# Substitutions in an antibody Fv modelled against a DUF2129 protein

Target, a DUF2129 domain-containing protein from Staphylococcaceae: MLKDRIGIYIYFKHNKFIRQLKRHGHVVYVNTNKQYMLIYIDENELDDTLKRLSNLKYVTEVLVSEYKNIKLSYPKGTV

Starting Fv: VH: QVQLVQSGAEVKKPGASVKVSCKASGYNYTSYAMNWVRQAPRQGLEWMGMIDPDPGETRYAQKFKDRVTMTRDTSTSTVYMELSSLRSEDTAVYYCARLARRKVRGEKDYWGQGTLVTVSS VL: DIVMTQTPLSLSVTPGQPASISCRSSESLEEEDYDPKLYWYLHKPGQPPQLLIYLVSNRYSGVPDRFSGSGSGTDFTLKISRVEAEDVGVYYCMQNKRDRLTFGGGTKVEIK

Computed backbone of the complex, before any changes:
């Protein structure tokens, strides 16, 4: 039923890059104070996504989350 | 299972060229750069350069830039390293390696088995 | 390119005793916002190099906890708390600050 999904932490140099970074996956959480975000992507896209992110000058580090196959649920009217 | 399998040992005369292959399997080989590292007898490890198989971009160590060419064949997931104008000091074991990306924590390194190239007069 | 200088060139160690290997870079390996791209490898004859420590101090999977790395700036250290026979080989530091790798000259570790 649910597709295999994997979480990626993306650390970045400045909050002005958040909009550009959101395009890489489904955004779960953004921490503007610590300058990172958590996104989910399909597991089969992992290697290509890591390549793209690691080539961005404004990305400082990428960490693959230990949590996989997390069911996404959210109330109506939230992001 | 990630594997890097290199071509077999070679014996060459000075002035010749050698082309070593490295076939990748068990992962999407276009997602990682392939590095070439050698070790001559009584010498340390030496990085020669790398190729990003998509789009085929290369970066060579300054020492080798005039003699080395790295290429790939996307249909066979294979990268090649060619070293020209061989000298006896080029006698070494040559490795291909998929190294962890510099910004990604905890990735594994994978190394080929090595290819002995002997240059003798 | 960044020059990596290792000391000592060789160590002869009684089994069970500690060993310490120093690596110095010709320029700072500090990154603005994360760990220096500094790695330690062990190379045994007849085998490919094996990664021991990544990003200064992180043990690679399967590496015993007797191995530890530390350092900052231009000065980095690999320590082996108790040398065992399987630890024999040549140890290299390596940097990847600008996607142009350089290795230290190596430190040969032998059992006395």
């Amino acid at each position: 039923m649910l597709k295999d999904r994997i979480g990626i932490y993306i650390y970045f140099k400045h909050n002005k890059f958040i909009r550009q970074l959101k395009r890489h996956g489904h955004v779960v959480y953004v921490n503007t104070n610590k300058q990172y975000m958590l996104i989910y992507i399909d597991e089969n896209e992992l290697d290509d996504t890591l390549k793209r992110l690691s080539n961005l000058k404004y990305v400082t580090e990428v960490l693959v989350s230990e949590y996989k196959n997390i069911k996404l649920s959210y109330p109506k009217g939230t992001v | 299972q990630v594997q890097l399998v290199q071509s077999g040992a070679e014996v060459k005369k000075p002035g010749a060229s050698v082309k070593v292959s490295c076939k990748a399997s068990g992962y999407n080989y276009t997602s990682y750069a392939m590095n070439w590292v050698r070790q001559a007898p009584r010498q340390g490890l030496e990085w020669m350069g790398m190729i990003d198989p998509d789009p085929g971009e290369t970066r060579y160590a300054q020492k080798f830039k005039d003699r080395v060419t790295m290429t790939r064949d996307t249909s066979t997931s294979t990268v090649y390293m060619e070293l020209s104008s061989l000298r006896s000091e080029d006698t070494a074991v040559y490795y291909c390696a998929r190294l962890a990306r510099r910004k990604v924590r905890g990735e594994k390194d994978y190394w080929g088995q090595g290819t002995l190239v002997t240059v003798s007069s | 390119d960044i020059v990596m200088t290792q000391t000592p060139l060789s160590l002869s160690v009684t089994p069970g005793q500690p060993a310490s290997i120093s690596c110095r870079s010709s320029e700072s390996l500090e990154e603005e916002d994360y760990d220096p791209k500094l790695y330690w490898y062990l190379h045994k004859p007849g085998q490919p190099p094996q990664l021991l420590i990544y990003l200064v101090s992180n043990r690679y999977s399967g590496v015993p906890d007797r191995f530890s790395g530390s350092g900052s700036g231009t000065d980095f250290t690999l320590k082996i708390s108790r040398v065992e026979a399987e630890d024999v080989g040549v140890y290299y530091c390596m940097q990847n600050k600008r996607d142009r790798l350089t290795f230290g000259g190596g430190t040969k570790v032998e059992i006395k």

The site comprised a target helix bearing L46 to N55, the following loop, and a strand running from T60 to V64. Binder residues carry the prefix H: (heavy chain) or L: (light chain), and target residues have none. Numbering is sequential along each chain. Every structure, gain, loss and neutral effect described here was computed rather than measured.

Each variant was compared with its parent sequence, the best design up to that point, and replaced it only by improving on it.

## H:N28→L + H:R105→S

The predicted consequence of H:N28→L + H:R105→S for complex formation was a loss. In the parent sequence, H:N28 in CDR-H1 hydrogen-bonded to D48, while H:R105 in CDR-H3 formed a salt bridge with E61 and paired with the V62 backbone. Leucine lacks a polar side chain and serine lacks a charge, but the variant could not be placed reliably on the target, so its contacts were unknown.

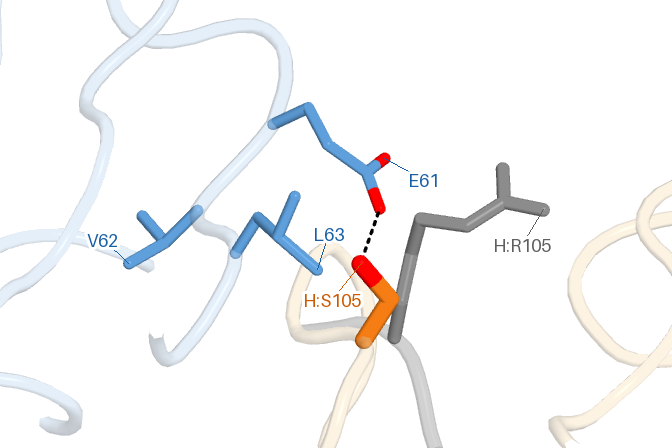
H:R105→S beside E61, V62 and L63, with the old side chain gray, the new one orange and target residues blue. Each close-up shows one of several predicted models, with close polar atoms joined by dashes; only those that persist from model to model count as bonds in the text.

## H:S31→Y + H:Y32→R

Given H:S31→Y + H:Y32→R, modelled binding dropped. Both original CDR-H1 residues lay against D47, with H:S31 hydrogen-bonded to D48 and H:Y32 to D47. No dependable complex emerged to show what replaced these contacts or which substitution was responsible.

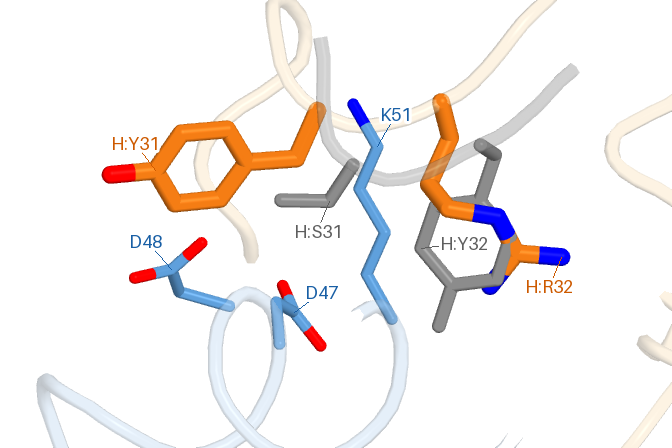
H:S31→Y + H:Y32→R with target residues D47, D48 and K51.

## H:T30→A + L:E32→V

Compared with the parent sequence, H:T30→A + L:E32→V produced looser predicted binding. H:T30 had bonded to K51 through its backbone, and L:E32 in CDR-L1 had formed a salt bridge with K13. Alanine can keep a backbone bond, whereas valine cannot keep an ion pair, although the variant's placement was too uncertain to confirm this explanation.

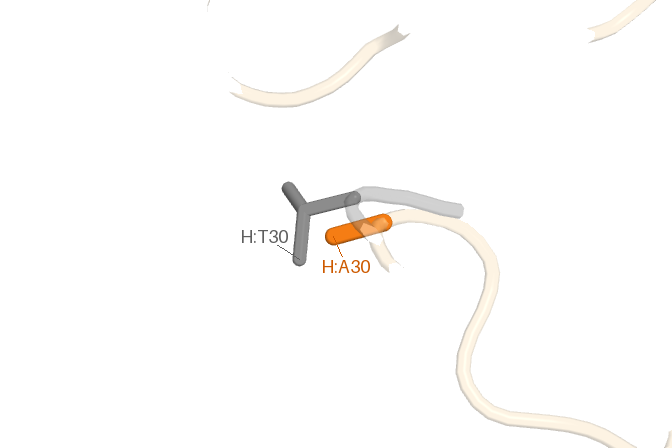
H:T30→A, with no target residue near enough to draw.

## H:S31→K + H:K103→W

Judged against the parent sequence, H:S31→K + H:K103→W conferred diminished computed binding. H:K103 had lain along S54 and V59, hydrogen-bonding to the backbone of S54, L56 and V59. A lysine ammonium group suits the exposed carbonyls at the end of a helix, and tryptophan probably could not imitate it. However, the H:S31 contact with D48 was also at stake, and no reliable arrangement was found.

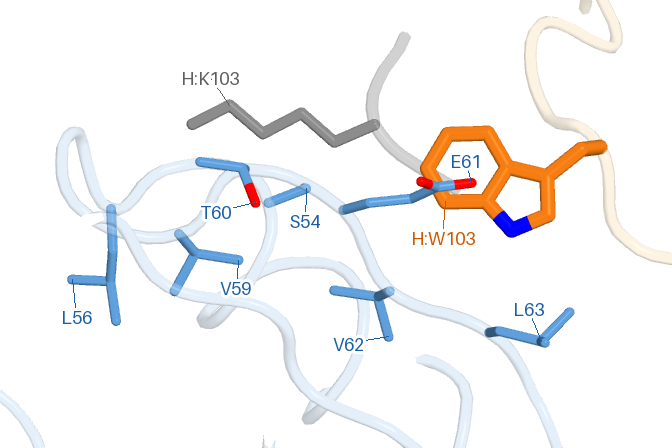
H:K103→W laid onto the parent's pose, with S54, L56 and V59 to L63.

## H:D52→I + L:Y34→G

For complex formation, H:D52→I + L:Y34→G meant a predicted loss. Isoleucine removed the CDR-H2 charge that had paired with K51, and glycine removed the ring that had rested on T60. Either could have mattered, as the new interface was unresolved.

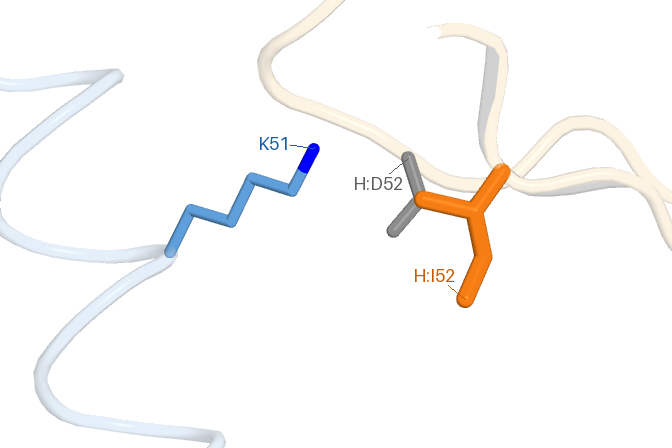
H:D52→I laid onto the parent's pose, beside K51.

## H:N28→R + H:K103→S + L:Y34→H

With H:N28→R + H:K103→S + L:Y34→H, expected binding fell. The original residues had engaged D48, the S54 to V59 backbone and T60, respectively. Serine was probably too short to reproduce the lysine's reach, but the model gave no trustworthy contacts for this variant.

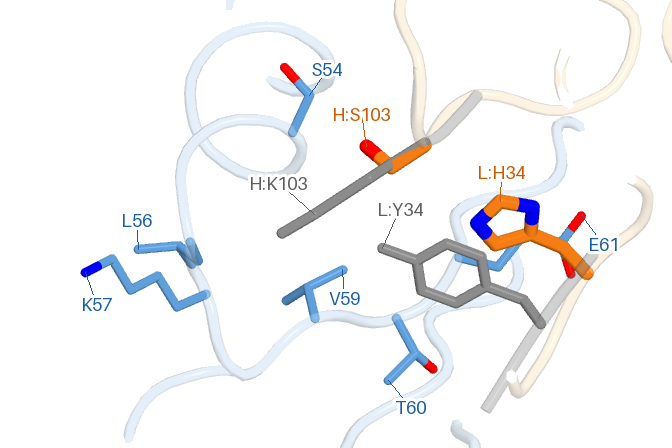
H:K103→S + L:Y34→H with S54, L56, K57 and V59 to E61.

## H:S31→V

H:S31→V alone produced looser modelled binding than the parent sequence, with no well-defined complex. Valine lacks the hydroxyl that had bonded to D48, which suggested that the starting arrangement relied on serine at this acidic patch.

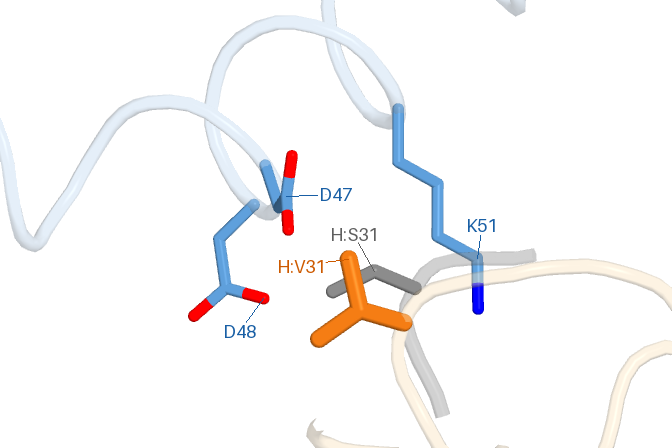
H:S31→V laid onto the parent's pose, near D47, D48 and K51.

## H:N28→T + H:Y32→R + L:K37→Q

Judged against the parent sequence, H:N28→T + H:Y32→R + L:K37→Q conferred improved predicted binding and was carried forward. H:T28 gave up the D48 bond, H:R32 lay against D47 without the tyrosine's hydrogen bond, and L:Q37 grazed N55, where the lysine had made no lasting contact.

The Fv also shifted. L:D33 paired with the K57 backbone and L:Y34 met N55, while H:S31 lost its earlier contacts and H:D52 lost its salt bridge. No single substitution could be credited, particularly as H:Y32→R had previously accompanied a loss.

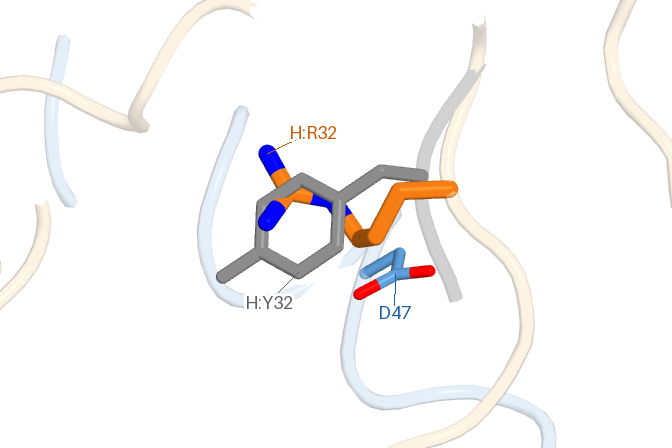
H:Y32→R beside D47, with the old binder laid onto the new pose.

## H:R102→P

The computed consequence of H:R102→P was a gain in complex formation, and the variant became the parent sequence. This CDR-H3 position kept its backbone hydrogen bond to S54, and proline added packing against that residue. The ring may also have steadied the loop.

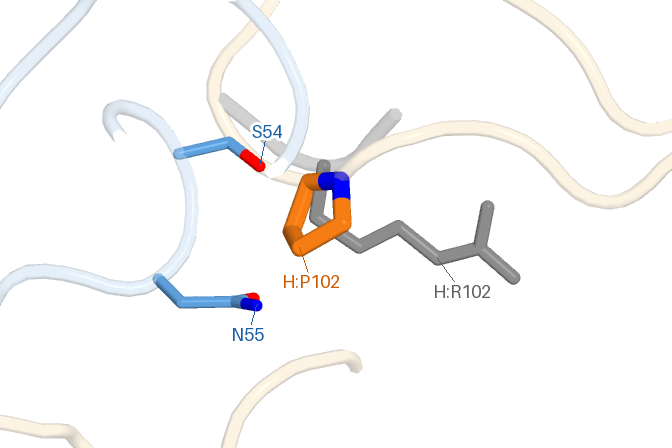
H:R102→P beside S54 and N55.

## H:S31→T + H:R101→P + L:Y34→G

Given H:S31→T + H:R101→P + L:Y34→G, predicted binding dropped sharply. H:S31, by then hydrogen-bonded to D47, gave way to a threonine touching E43. H:P101 kept the L50 contact but lost the D47 salt bridge. L:G34 only brushed N55 and K57, whereas the tyrosine had covered N55 and L56, and a hydrogen bond that L:Q37 had formed with N55 disappeared. Weakening at both ends of the helix plausibly explained the large effect.

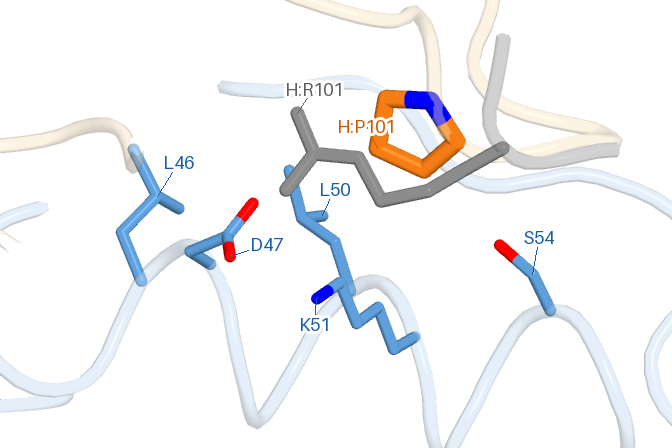
H:R101→P with L46, D47, L50, K51 and S54.

## H:S31→G + L:D99→K

H:S31→G + L:D99→K produced modelled binding roughly equivalent to that of the parent sequence, which was retained. Glycine lost the D47 hydrogen bond, and in CDR-L3 a salt bridge with K51 became a close approach of like charges. The contacts did not explain why this was tolerated.

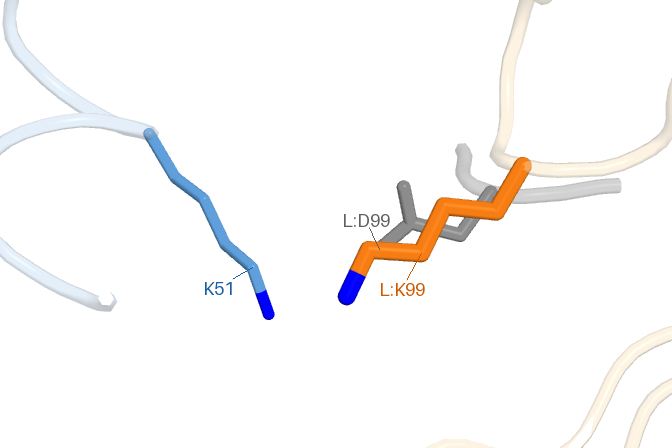
L:D99→K beside K51.

## H:R32→Y + H:R101→P + L:Y34→G

Relative to the parent sequence, H:R32→Y + H:R101→P + L:Y34→G conferred greatly diminished predicted binding. It removed the arginines facing D47 and the ring covering N55 and L56, and no credible complex remained. H:R101→P + L:Y34→G had thus again accompanied a large loss, although neither was tested alone.

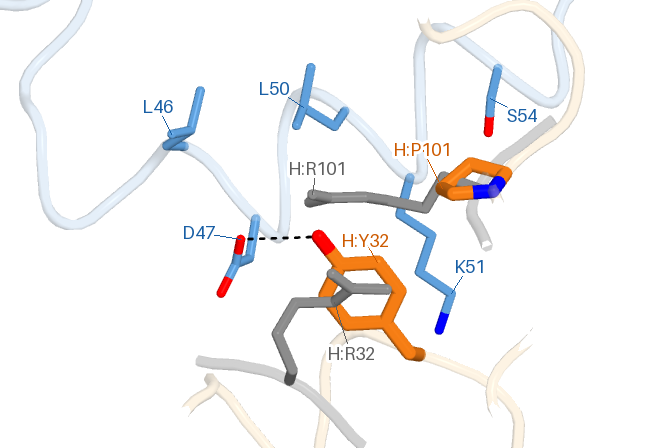
H:R101→P + H:R32→Y with L46, D47, L50, K51 and S54.

## H:R105→V + L:Q37→T

H:R105→V + L:Q37→T made no appreciable difference to computed complex formation and was not kept. Valine lost the E61 salt bridge but preserved packing against E61 and L63 and backbone pairing with V62. L:T37 merely skimmed N55 instead of hydrogen-bonding to it. At H:105, backbone and packing therefore seemed more important than charge.

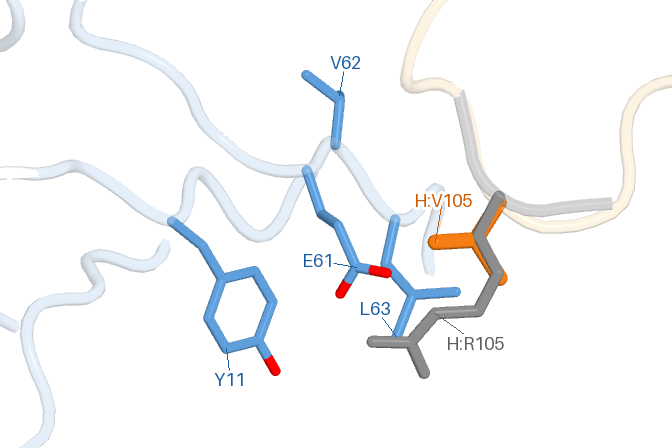
H:R105→V with Y11, E61, V62 and L63.

## H:R101→K + H:K103→S

With H:R101→K + H:K103→S, expected binding fell steeply. H:K101 preserved the D47 salt bridge and L50 contact. H:S103 still paired with V62 and bonded to the S54 backbone, but no longer reached L56, V59 or T60. Nearby, L:D35 lost its packing against K57 and L:Q37 its bond to N55. The contacts pointed to the shortening of H:103, although that substitution was not isolated.

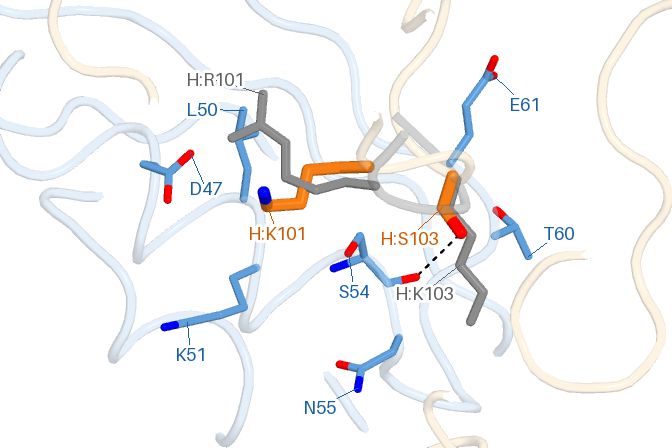
H:K103→S + H:R101→K with D47, L50, K51, S54, N55, T60 and E61.

## H:P102→R + L:Q37→K

Compared with the parent sequence, the reversions H:P102→R + L:Q37→K produced much looser predicted binding. Arginine kept the backbone bond to S54 but lost the proline's packing, and lysine lost the N55 hydrogen bond. The loss exceeded the earlier gain from proline alone, suggesting that lysine at L:37 was also unfavorable, perhaps because this part of the target is already basic.

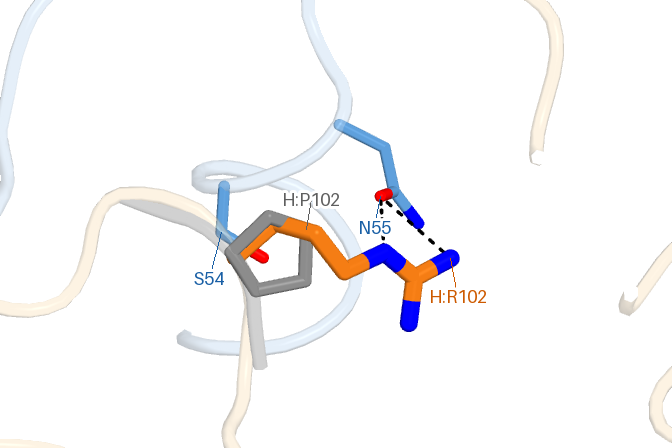
H:P102→R beside S54 and N55.

## H:S31→V + H:D54→N

Judged against the parent sequence, H:S31→V + H:D54→N conferred improved modelled binding and was adopted. Valine gave up the D47 hydrogen bond, neither residue at H:54 in CDR-H2 made a lasting contact, and H:D52 approached the like-charged D47. These contacts did not account for the gain, though removing a negative charge may have eased repulsion from the acidic patch. H:S31→V had been unfavorable alone in the starting design, before the Fv shifted.

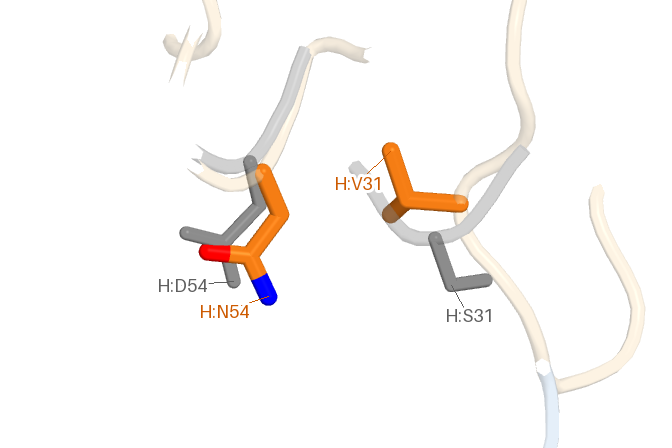
H:S31→V + H:D54→N, with the old binder laid onto the new pose and no target residue near enough to draw.

## H:P102→R + L:Q37→K in the updated parent sequence

The predicted consequence of H:P102→R + L:Q37→K in this background was a loss. H:R102 left S54 to form a salt bridge with D47 and touch L50, while H:R32 and H:R101 lost their D47 salt bridges and H:R101 left L50. The added arginine apparently displaced its neighbors. L:K37 again lacked the hydrogen bond to N55.

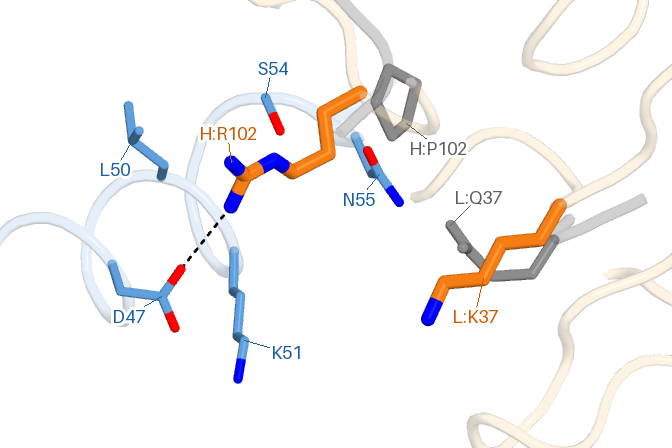
H:P102→R + L:Q37→K with D47, L50, K51, S54 and N55.

## H:Y29→K + H:R101→Y

Given H:Y29→K + H:R101→Y, computed binding rose, and both substitutions were kept. H:K29 exchanged contact with L46 for packing against V64 and a salt bridge with E66. H:Y101 replaced the D47 salt bridge with a hydrogen bond and lay across D47, L50 and K51, as suits a flat ring with a polar tip. H:T30 and H:R32 also gained contact with D47. The contributions of the two substitutions were not separated.

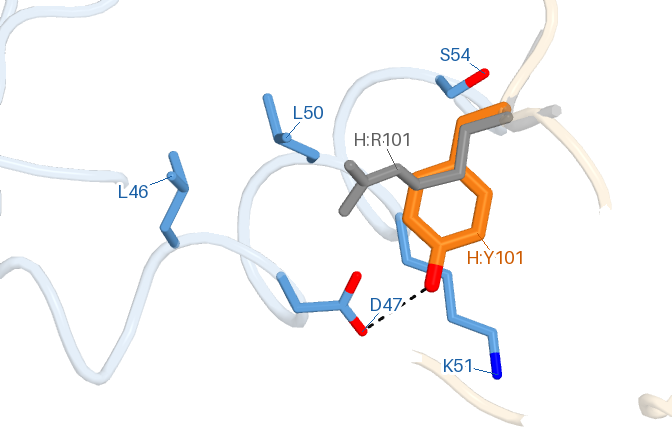
H:R101→Y with L46, D47, L50, K51 and S54.

## Final design and target preferences

The best design carried H:N28→T + H:Y29→K + H:S31→V + H:Y32→R + H:D54→N + H:R101→Y + H:R102→P + L:K37→Q. It was predicted to bind far better than the starting Fv, through a confidently modelled interface.

Final Fv: VH: QVQLVQSGAEVKKPGASVKVSCKASGYTKTVRAMNWVRQAPRQGLEWMGMIDPNPGETRYAQKFKDRVTMTRDTSTSTVYMELSSLRSEDTAVYYCARLAYPKVRGEKDYWGQGTLVTVSS VL: DIVMTQTPLSLSVTPGQPASISCRSSESLEEEDYDPQLYWYLHKPGQPPQLLIYLVSNRYSGVPDRFSGSGSGTDFTLKISRVEAEDVGVYYCMQNKRDRLTFGGGTKVEIK

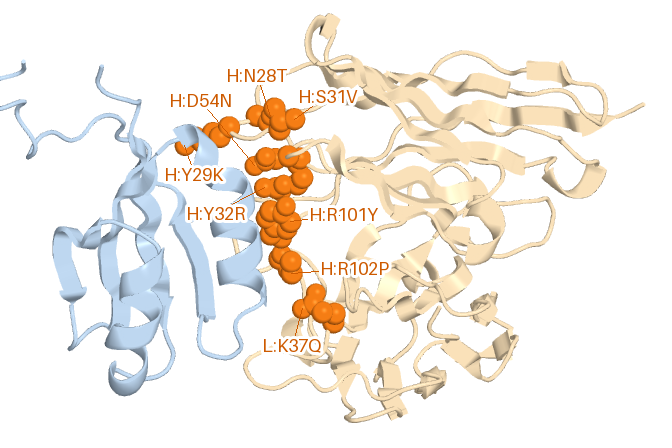
The whole final complex, with the target pale blue, the binder pale orange and side chains that differ from the start as orange spheres.

The predictions favored a CDR-H3 that spanned the target's helix and strand. This meant a long, amine-tipped H:K103 reaching the loop backbone, proline at H:102, hydrophobic H:V104 against L50 and V62, and a large residue at H:101 able to cover L50 while bonding to D47. At H:105, either arginine or valine supported backbone pairing with V62.

Around this core, the models preferred basic or hydrogen-bonding side chains facing the target's acids, with H:T30 and H:R32 at D47 and H:K29 at E66. At N55 they preferred aromatic L:Y34 and a neutral polar residue at L:37, alongside backbone bonds from L:D33 to K57 and L:D35 to N55. The salt bridges to E61 and K51 appeared dispensable once the Fv had shifted.

On evidence drawn mostly from combined substitutions, the predictions argued against serine or tryptophan at H:103, proline at H:101, glycine at L:34, and a return to positive charges at H:102 and L:37.